The target was the delta subunit of ATP synthase from a Bacteroidota bacterium, or possibly one domain of it: MSEIRIASRYAKSLIELANEQKAVDAVFSDMELFSNTCKESKDLVMMLKSPIILGSKKRQVLEAGFTDFHKLTRLFMDTVIRKGREAFLPLIAKELVRMYNEQHNIATAKVTTATVLDAKALADIQGMLEQKTGKKIELETEVDPSLIGGLVVRMGDSLFDASIANQLKKIKKELVLK

The starting design was a 72-residue minibinder: MRRRRRPSRRERRRRRRKRKKIAKIIYKPLVKILEEALEEAKRNGGRHGRENAMYFKYMLREMERRRRRRRR

In silico complex, binder last:
């Protein structure tokens, strides 16, 4: 069984249980925080993947860092550790975030610019993407000063088409004429 | 609209700071459990004790190396 299939089964089980307990939004928030923290901390991922660190010690570190997790999230993570599957926790959390967003018609888009965008430009980009995709768009912004006179928008599921490209050109002109 | 509130710039900044704060918070507890595991491996001895001790030393060295790189 592939790692992604294992992670998807655990993520689906957690979402279903969280829905039954009317806690899916809280568990989603916890898993989003956990997934993003794993991106920030190679030490956390190293601990989770270690075959010789005791599971009880891994739990101790997780409890020290993630003090506000919902009780269902904590119980789930303890269960995964007890079954020896904690190496999959980063992927499980990433899968859960993906499933939640898919169920709620949410897509994420990454906007990279040379300078910080103001609120109007962000709203214009978000509104255009929402109109074209029919989805709610969560924008992630990034500033890359080496990007000369540019605006780059990326969506993870490749929802761009020719009409989106034309509207991005209009937004780019507004940023330049500013 | 009035669908669902989007996170503000202030909320996005708070979320970023929170995950970076957590990454810093877990560092010391992880060092502590690795140092304890290292000392236990030394006391147990034998081939397994020496192999585990080398592993925990390696992990501690890599954690310190990453800490130094982030400060630079």
């Amino acid at each position: 069984m592939s790692e992604i299939r294992i992670a998807s089964r655990y993520a689906k089980s957690l979402i279903e249980l969280a829905n039954e307990q009317k806690a899916v939004d809280a568990v989603f928030s916890d898993m989003e925080l956990f997934s993003n923290t794993c991106k920030e901390s190679k030490d956390l991922v190293m601990m989770l993947k270690s075959p010789i660190i005791l599971g009880s010690k891994k739990r101790q570190v997780l409890e020290a860092g993630f003090t506000d997790f919902h009780k269902l999230t904590r119980l789930f993570m303890d269960t995964v550790i007890r079954k020896g599957r904690e190496a999959f926790l980063p992927l499980i959390a990433k899968e859960l975030v993906r499933m939640y967003n898919e169920q709620h018609n949410i897509a994420t888009a990454k906007v990279t610019t040379a300078t910080v965008l103001d609120a109007k430009a962000l709203a214009d980009i978000q509104g255009m993407l929402e109109q074209k995709t029919g989805k709610k768009i969560e924008l992630e912004t990034e500033v890359d000063p080496s990007l000369i006179g540019g605006l780059v928008v990326r969506m993870g599921d490749s929802l761009f088409d020719a009409s989106i490209a034309n509207q991005l050109k209009k937004i780019k002109k507004e940023l330049v004429l500013k | 609209m009035r669908r669902r509130r989007r996170p503000s710039r202030r909320e996005r900044r708070r979320r970023r700071r929170k995950r970076k704060k957590i990454a810093k918070i877990i560092y010391k507890p992880l060092v502590k459990i690795l140092e304890e595991a290292l000392e236990e491996a030394k006391r147990n001895g034998g081939r397994h004790g020496r192999e585990n001790a080398m592993y925990f030393k390696y992990m501690l060295r890599e954690m310190e190396r990453r800490r130094r790189r982030r400060r630079r």

The binder laid two helices against a mostly helical face of the target. Its first helix ran across a largely nonpolar stretch that included the target's L33, L44, M47, V61, G65 and F66, with the arginine-rich N-terminal end reaching toward the target's Q126 and E138. Its second helix covered the target's loop residues S50, I52 and I53 and continued past M46 to D43 and K42. Binding was never measured, and every structure and effect described here came from a computational prediction. Each round mutated the parent sequence, meaning the best design up to that point, and was compared with it.

The first round made K18->Q/R19->L/I22->F, and predicted binding was weaker. In the parent sequence, the binder's R19 had rested against the target's N36, T37 and E40 and formed a salt bridge with E40. Leucine, having no charge, kept only the N36 contact. The binder's I22 had sat among the target's L33, T37, G65 and F66, whereas the larger phenylalanine reached only L33, and Q18 gave up the lysine's contact with that same leucine. Any of these losses could have contributed.

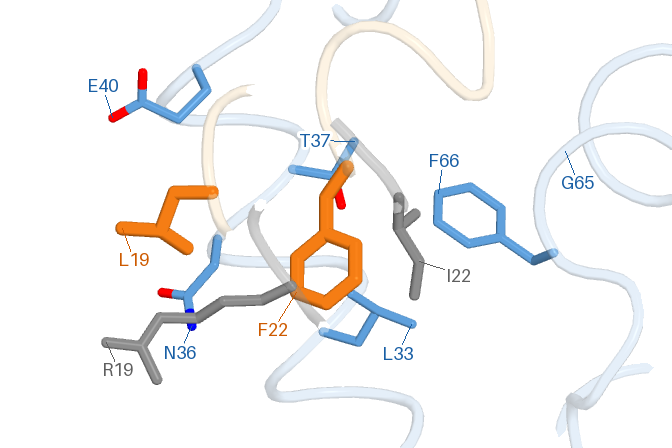
I22->F and R19->L near the target's L33, N36, T37, E40, G65 and F66, with old side chains in gray, new ones in orange and target residues in blue. Throughout, dashed lines are the polar contacts of just the one model drawn; the text goes by what most predictions agree on, which may be fewer bonds.

Next came M1->Q, which left predicted binding essentially unchanged. Neither side chain at the binder's flexible tip made lasting contact with the target, so there was probably little to gain or lose. The starting design remained the parent sequence.

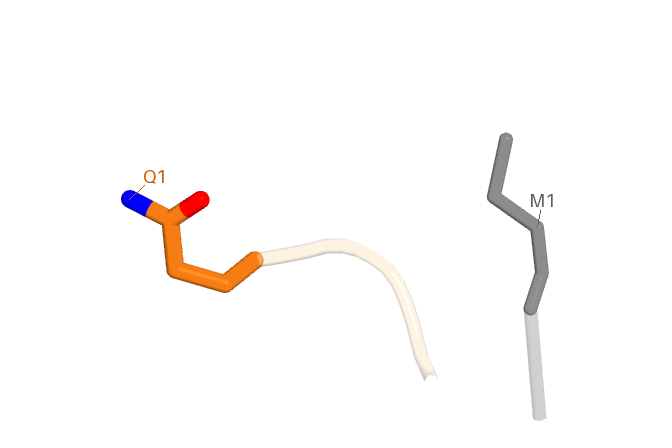
M1->Q, with the old binder overlaid on the new pose and no target residue near enough to show.

I25->F, in round three, was expected to reduce affinity. The binder's isoleucine had only grazed the target's A64 and G65, and phenylalanine grazed A64 alone. Nearby, the binder's I26 picked up the target's F66, while its I22 lost T37. The ring seems to have shifted its neighbours without finding a pocket of its own.

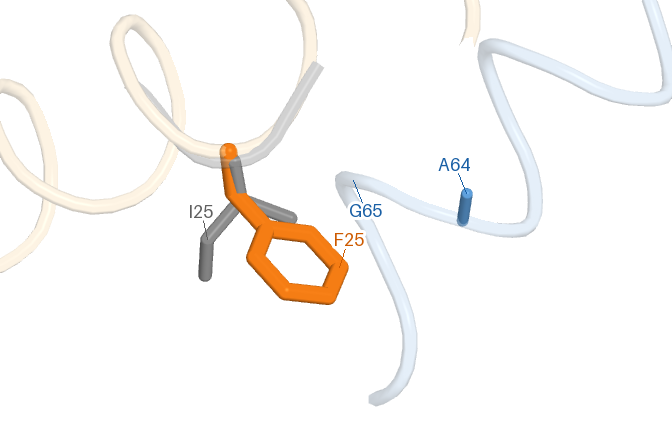
I25->F beside the target's A64 and G65.

With R66->K, on the binder's second helix, predicted binding became much weaker. Arginine had both leaned on the target's K42 and formed a salt bridge with D43. Lysine preserved the bridge but not the K42 contact, and the binder's M59 also came away from the target's I53. Positive charge alone was apparently insufficient, perhaps because arginine's longer reach and flat guanidinium group let it pack and pair at the same time.

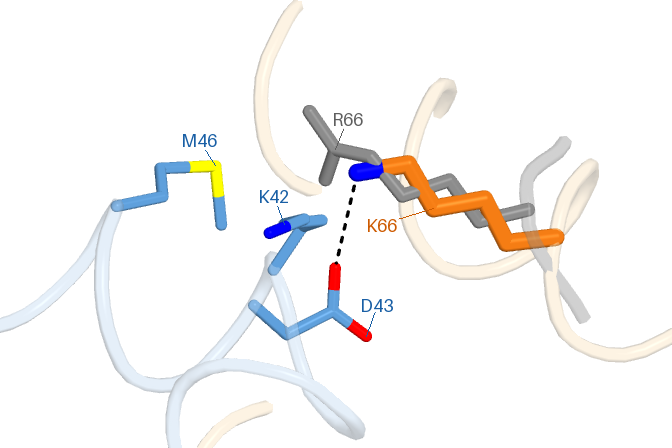
R66->K with the target's K42, D43 and M46.

Round five combined R6->N/F56->W/R66->M and was expected to reduce affinity sharply. The binder could no longer be placed reliably, so only the old contacts offered clues. Its R6 had hydrogen-bonded to the target's Q126, F56 had lain against I52, and R66 had paired with D43. Methionine cannot form that salt bridge, which made it a plausible culprit, though the other mutations may have shared the blame.

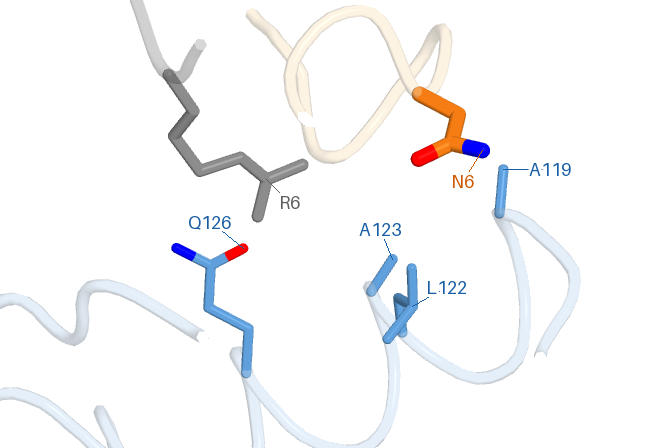
R6->N near the target's A119, L122, A123 and Q126, with the variant overlaid on the earlier pose.

Predicted binding was also far weaker for R19->Q/I26->K/R66->H, which had no dependable position on the target. Glutamine and the mostly neutral histidine replaced the arginines that had paired with the target's E40 and D43. Lysine introduced a charge where the binder's I26 had nestled against the target's L44 and V61. Burying an unpaired charge is generally costly, but its effect could not be separated from the others.

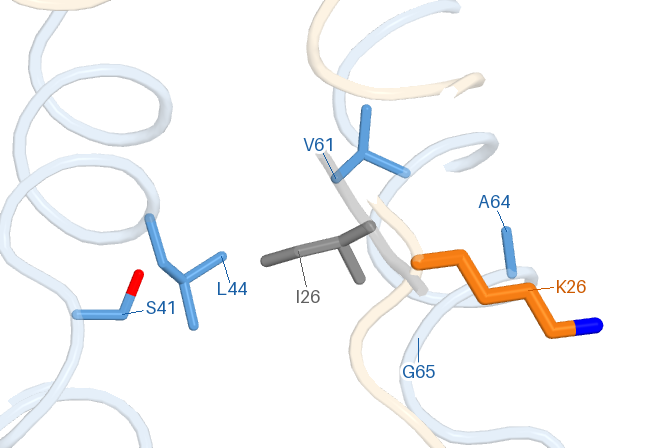
I26->K among the target's S41, L44, V61, A64 and G65.

The seventh round tested I22->V and found no appreciable change in predicted binding. One carbon shorter, the binder's valine let go of the target's L33 but still met T37, G65 and F66. A compact, branched side chain seemed sufficient for this spot. The parent sequence kept its isoleucine.

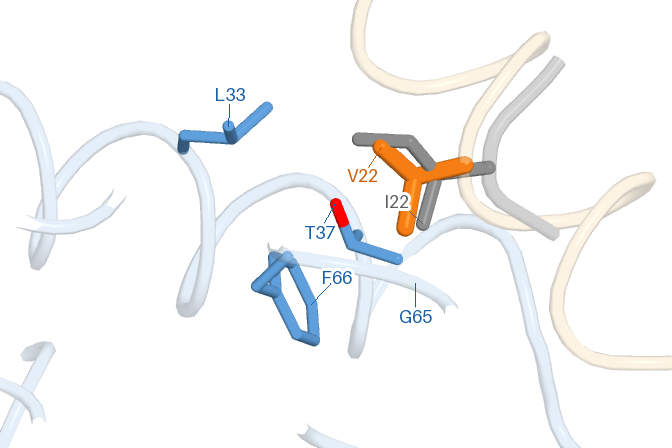
I22->V facing the target's L33, T37, G65 and F66.

R6->H/I26->W/L30->E was expected to cause a large drop in affinity, and its placement was too uncertain to yield new contacts. The binder's L30 had lain against the target's D43, M47 and V61, so glutamate would have brought a negative charge close to an aspartate and two nonpolar residues. Tryptophan may have been too bulky for the space by the target's L44 and V61, and histidine may have fallen short of Q126. These explanations were not tested individually.

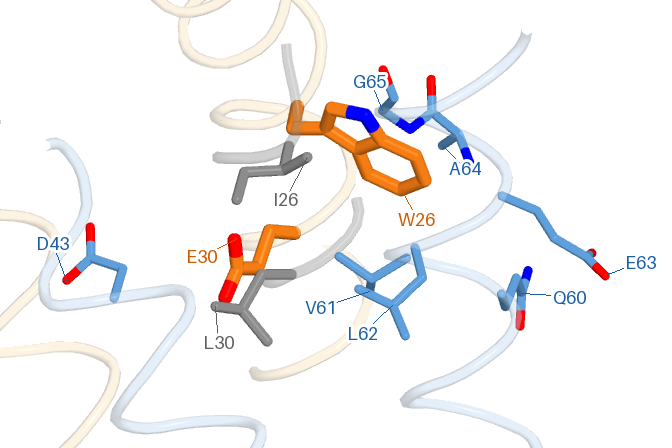
I26->W and L30->E near the target's D43, Q60, V61, A64 and G65, with the variant overlaid on the earlier pose.

In round nine, R4->H/I22->V/L30->K made predicted binding much weaker, again leaving the binder's position unresolved. Valine had been tolerated alone, so suspicion fell on the other two mutations. The binder's R4 had formed a salt bridge with the target's E138, and K30 placed a charge where leucine had covered M47 and V61. Designs with either sign of charge at position 30 had now fared badly, which suggested a preference for nonpolar side chains, although both carried other mutations.

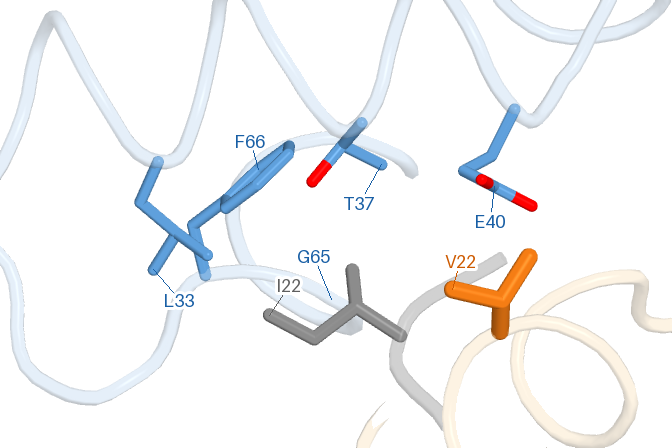
I22->V near the target's L33, T37, E40, G65 and F66, with the variant overlaid on the earlier pose.

R66->L was expected to lower affinity substantially. Where the binder's arginine had engaged the target's K42 and D43, leucine merely brushed them and could not form a salt bridge. The bridge between the binder's E36 and the target's K57 disappeared too. A short hydrocarbon side chain appeared poorly suited to this charged edge of the site.

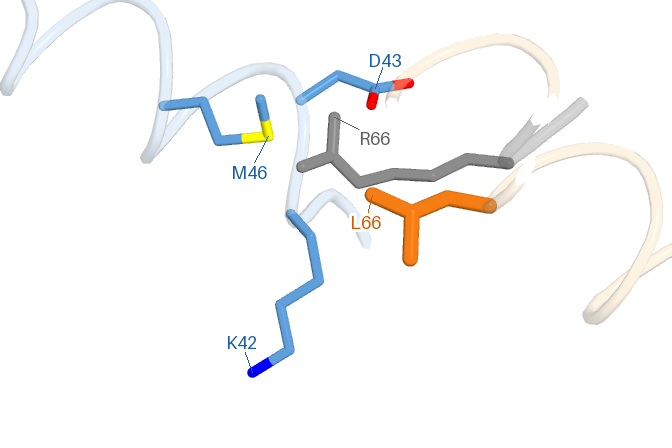
R66->L next to the target's K42, D43 and M46.

For R66->I, predicted binding was likewise far weaker. Isoleucine scarcely reached the target's K42 and D43, and this time no contact was lost elsewhere, which pointed to a local cause. Together with lysine and leucine, it suggested that the binder needed arginine's particular combination of length, shape and charge here.

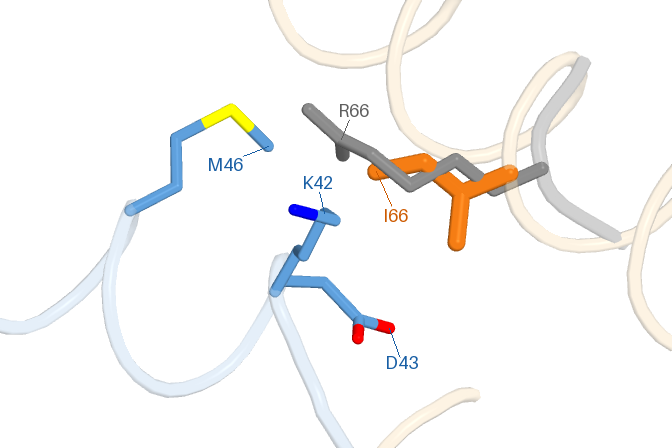
R66->I next to the target's K42, D43 and M46.

Round twelve brought I26->M/N52->R/M59->V and weaker predicted binding. The binder's M26 kept the target's L44 and V61 and added G65 and F66, although its neighbour I22 lost T37. On the second helix, R52 made only glancing contact with the target's I52, which asparagine had packed against, and V59 held M46 but no longer reached I53. Thinner coverage of the target's loop may have outweighed the methionine's new contacts.

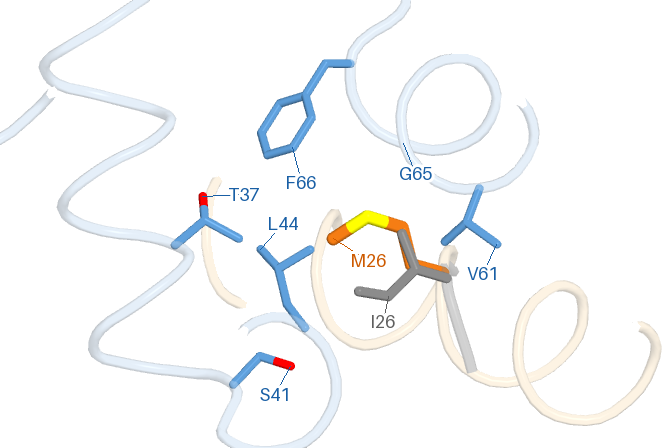
I26->M among the target's T37, S41, L44, V61, G65 and F66.

P7->L/R12->Q/M59->F was expected to enhance affinity, and it became the new parent sequence. The binder's F59 retained methionine's contacts with the target's M46 and I53 and added M47, a sensible fit given how well aromatic rings pack against methionine. The binder's Y58 also took over from M63 in touching the target's M46. On the first helix, Q12 hydrogen-bonded to the target's T141 and the backbone of L139, a residue that arginine had only skimmed. L7, like the proline before it, hardly touched the target's E138. The gain belonged to the set, with plausible contributions from either helix.

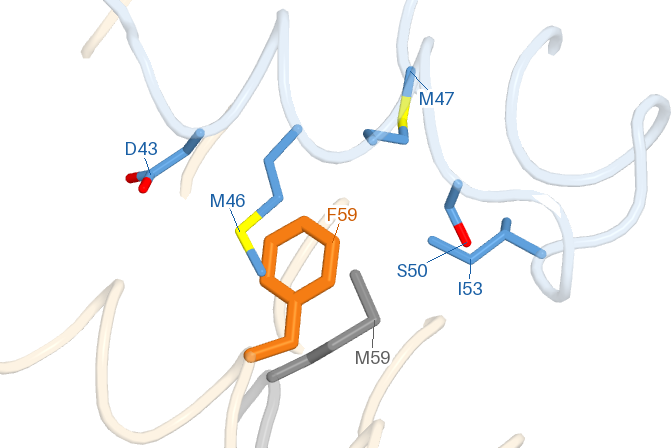
M59->F with the target's D43, M46, M47, S50 and I53.

Round fourteen reversed part of that set with Q12->R, and predicted binding stayed about level. The hydrogen bonds to the target's L139 and T141 vanished, the binder shifted, and its E36 lost the salt bridge to the target's K57. Glutamine's bonds therefore seemed dispensable, leaving F59, L7 or both as the likelier source of the previous gain. The parent sequence retained Q12.

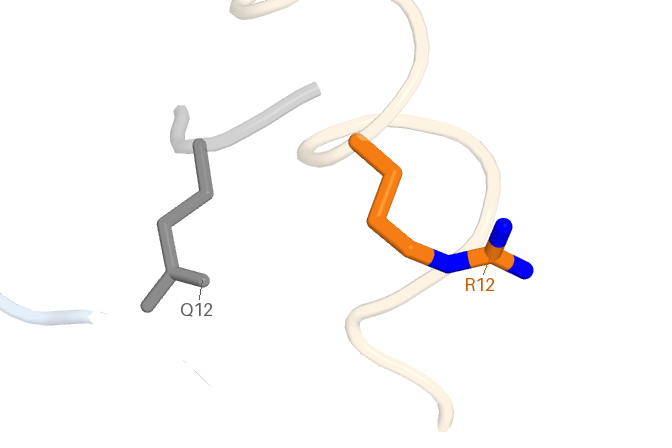
Q12->R, with the old binder overlaid on the new pose and no target residue within drawing distance.

R2->K was expected to have little effect on affinity. Neither residue held any consistent contact with the target, and the swap preserved the charge near the binder's N-terminus. It was not carried forward.

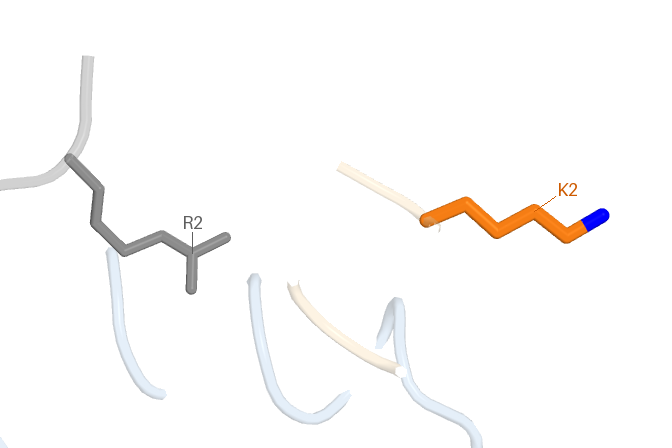
R2->K, with the old binder overlaid on the new pose and no target residue close enough to appear.

After R2->S/F56->Y/M63->Q, predicted binding was much weaker, with no trustworthy arrangement of the complex. The binder's R2 had been free of the target, whereas F56 had rested on the target's I52 and M63 on D43. Making those two interface residues more polar was the more likely problem, perhaps because the added hydroxyl and amide lacked good partners, but the old contacts could not settle it.

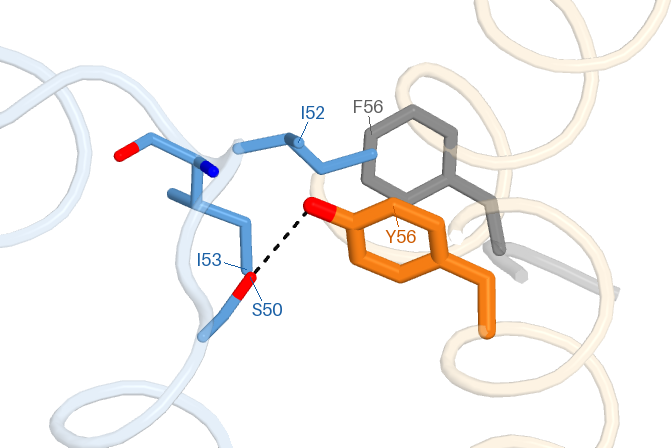
F56->Y by the target's S50, I52 and I53.

Round seventeen made P29->V, and predicted binding was stronger. The binder's proline had touched the target's A64, and valine covered V61 as well. Proline lacks the backbone NH needed for a helical hydrogen bond, so replacing it may also have let the first helix settle differently. Consistent with that, the binder's I25 closed onto the target's A64, I26 gained F66, and I33 moved from V61 to Q60, while the binder's K18 and I22 released the target's L33 and T37, respectively. This variant became the parent sequence.

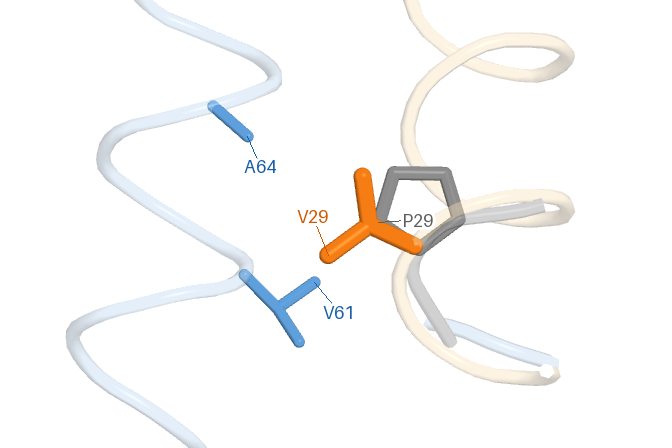
P29->V against the target's V61 and A64.

S8->F/K20->Y/F59->L left expected affinity roughly where it was. The binder's F8 found the target's L122 and L139, where serine had made no stable contact, and Y20 stayed as marginal to the target's E40 as lysine had been. L59 kept the target's M46 but lost M47 and I53, and the binder's M63 replaced Y58 against M46. A gain at position 8 may have offset a loss at 59, or both may have mattered little. The parent sequence stood.

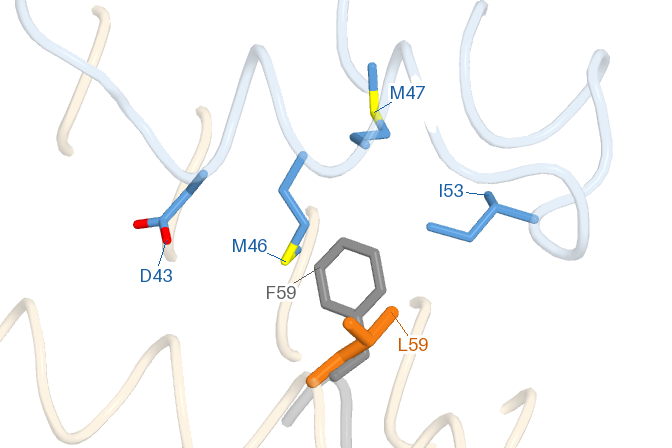
F59->L with the target's D43, M46, M47 and I53.

The best design overall carried P7->L/R12->Q/P29->V/M59->F. Its interface was modelled with confidence, and its predicted binding was much stronger than that of the starting design.

Its sequence was: MRRRRRLSRREQRRRRRKRKKIAKIIYKVLVKILEEALEEAKRNGGRHGRENAMYFKYFLREMERRRRRRRR

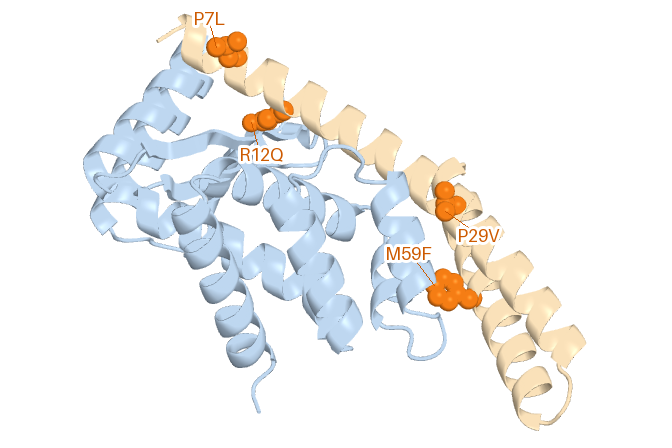
The whole final complex, with the target in pale blue, the binder in pale orange and side chains that differ from the start as orange spheres.

For this target, the predictions favored a continuous nonpolar face on the binder's first helix, with compact aliphatic side chains at 22, 25, 26, 29 and 30 covering the target's L33, L44, M47, V61, A64, G65 and F66. Valine was preferable to proline at 29 and about equal to isoleucine at 22. On the second helix, the best design placed phenylalanine at 59 over the target's M46, M47 and I53, with Y55 hydrogen-bonding to the target's S50 and F56 resting on I52. The clearest preference was for arginine at binder position 66, against the target's K42 and D43. The binder's R19, paired with the target's E40, also looked worth keeping, though it was never mutated alone.

The predictions argued against replacing R66, even with lysine, and against phenylalanine at 25. More tentatively, since the evidence came from combined mutations, they disfavored large rings at 22 and 26, charges at 26 and 30, and more polar side chains at 56 and 63. The substitutions tried alone at binder positions 1, 2 and 12 made little predicted difference.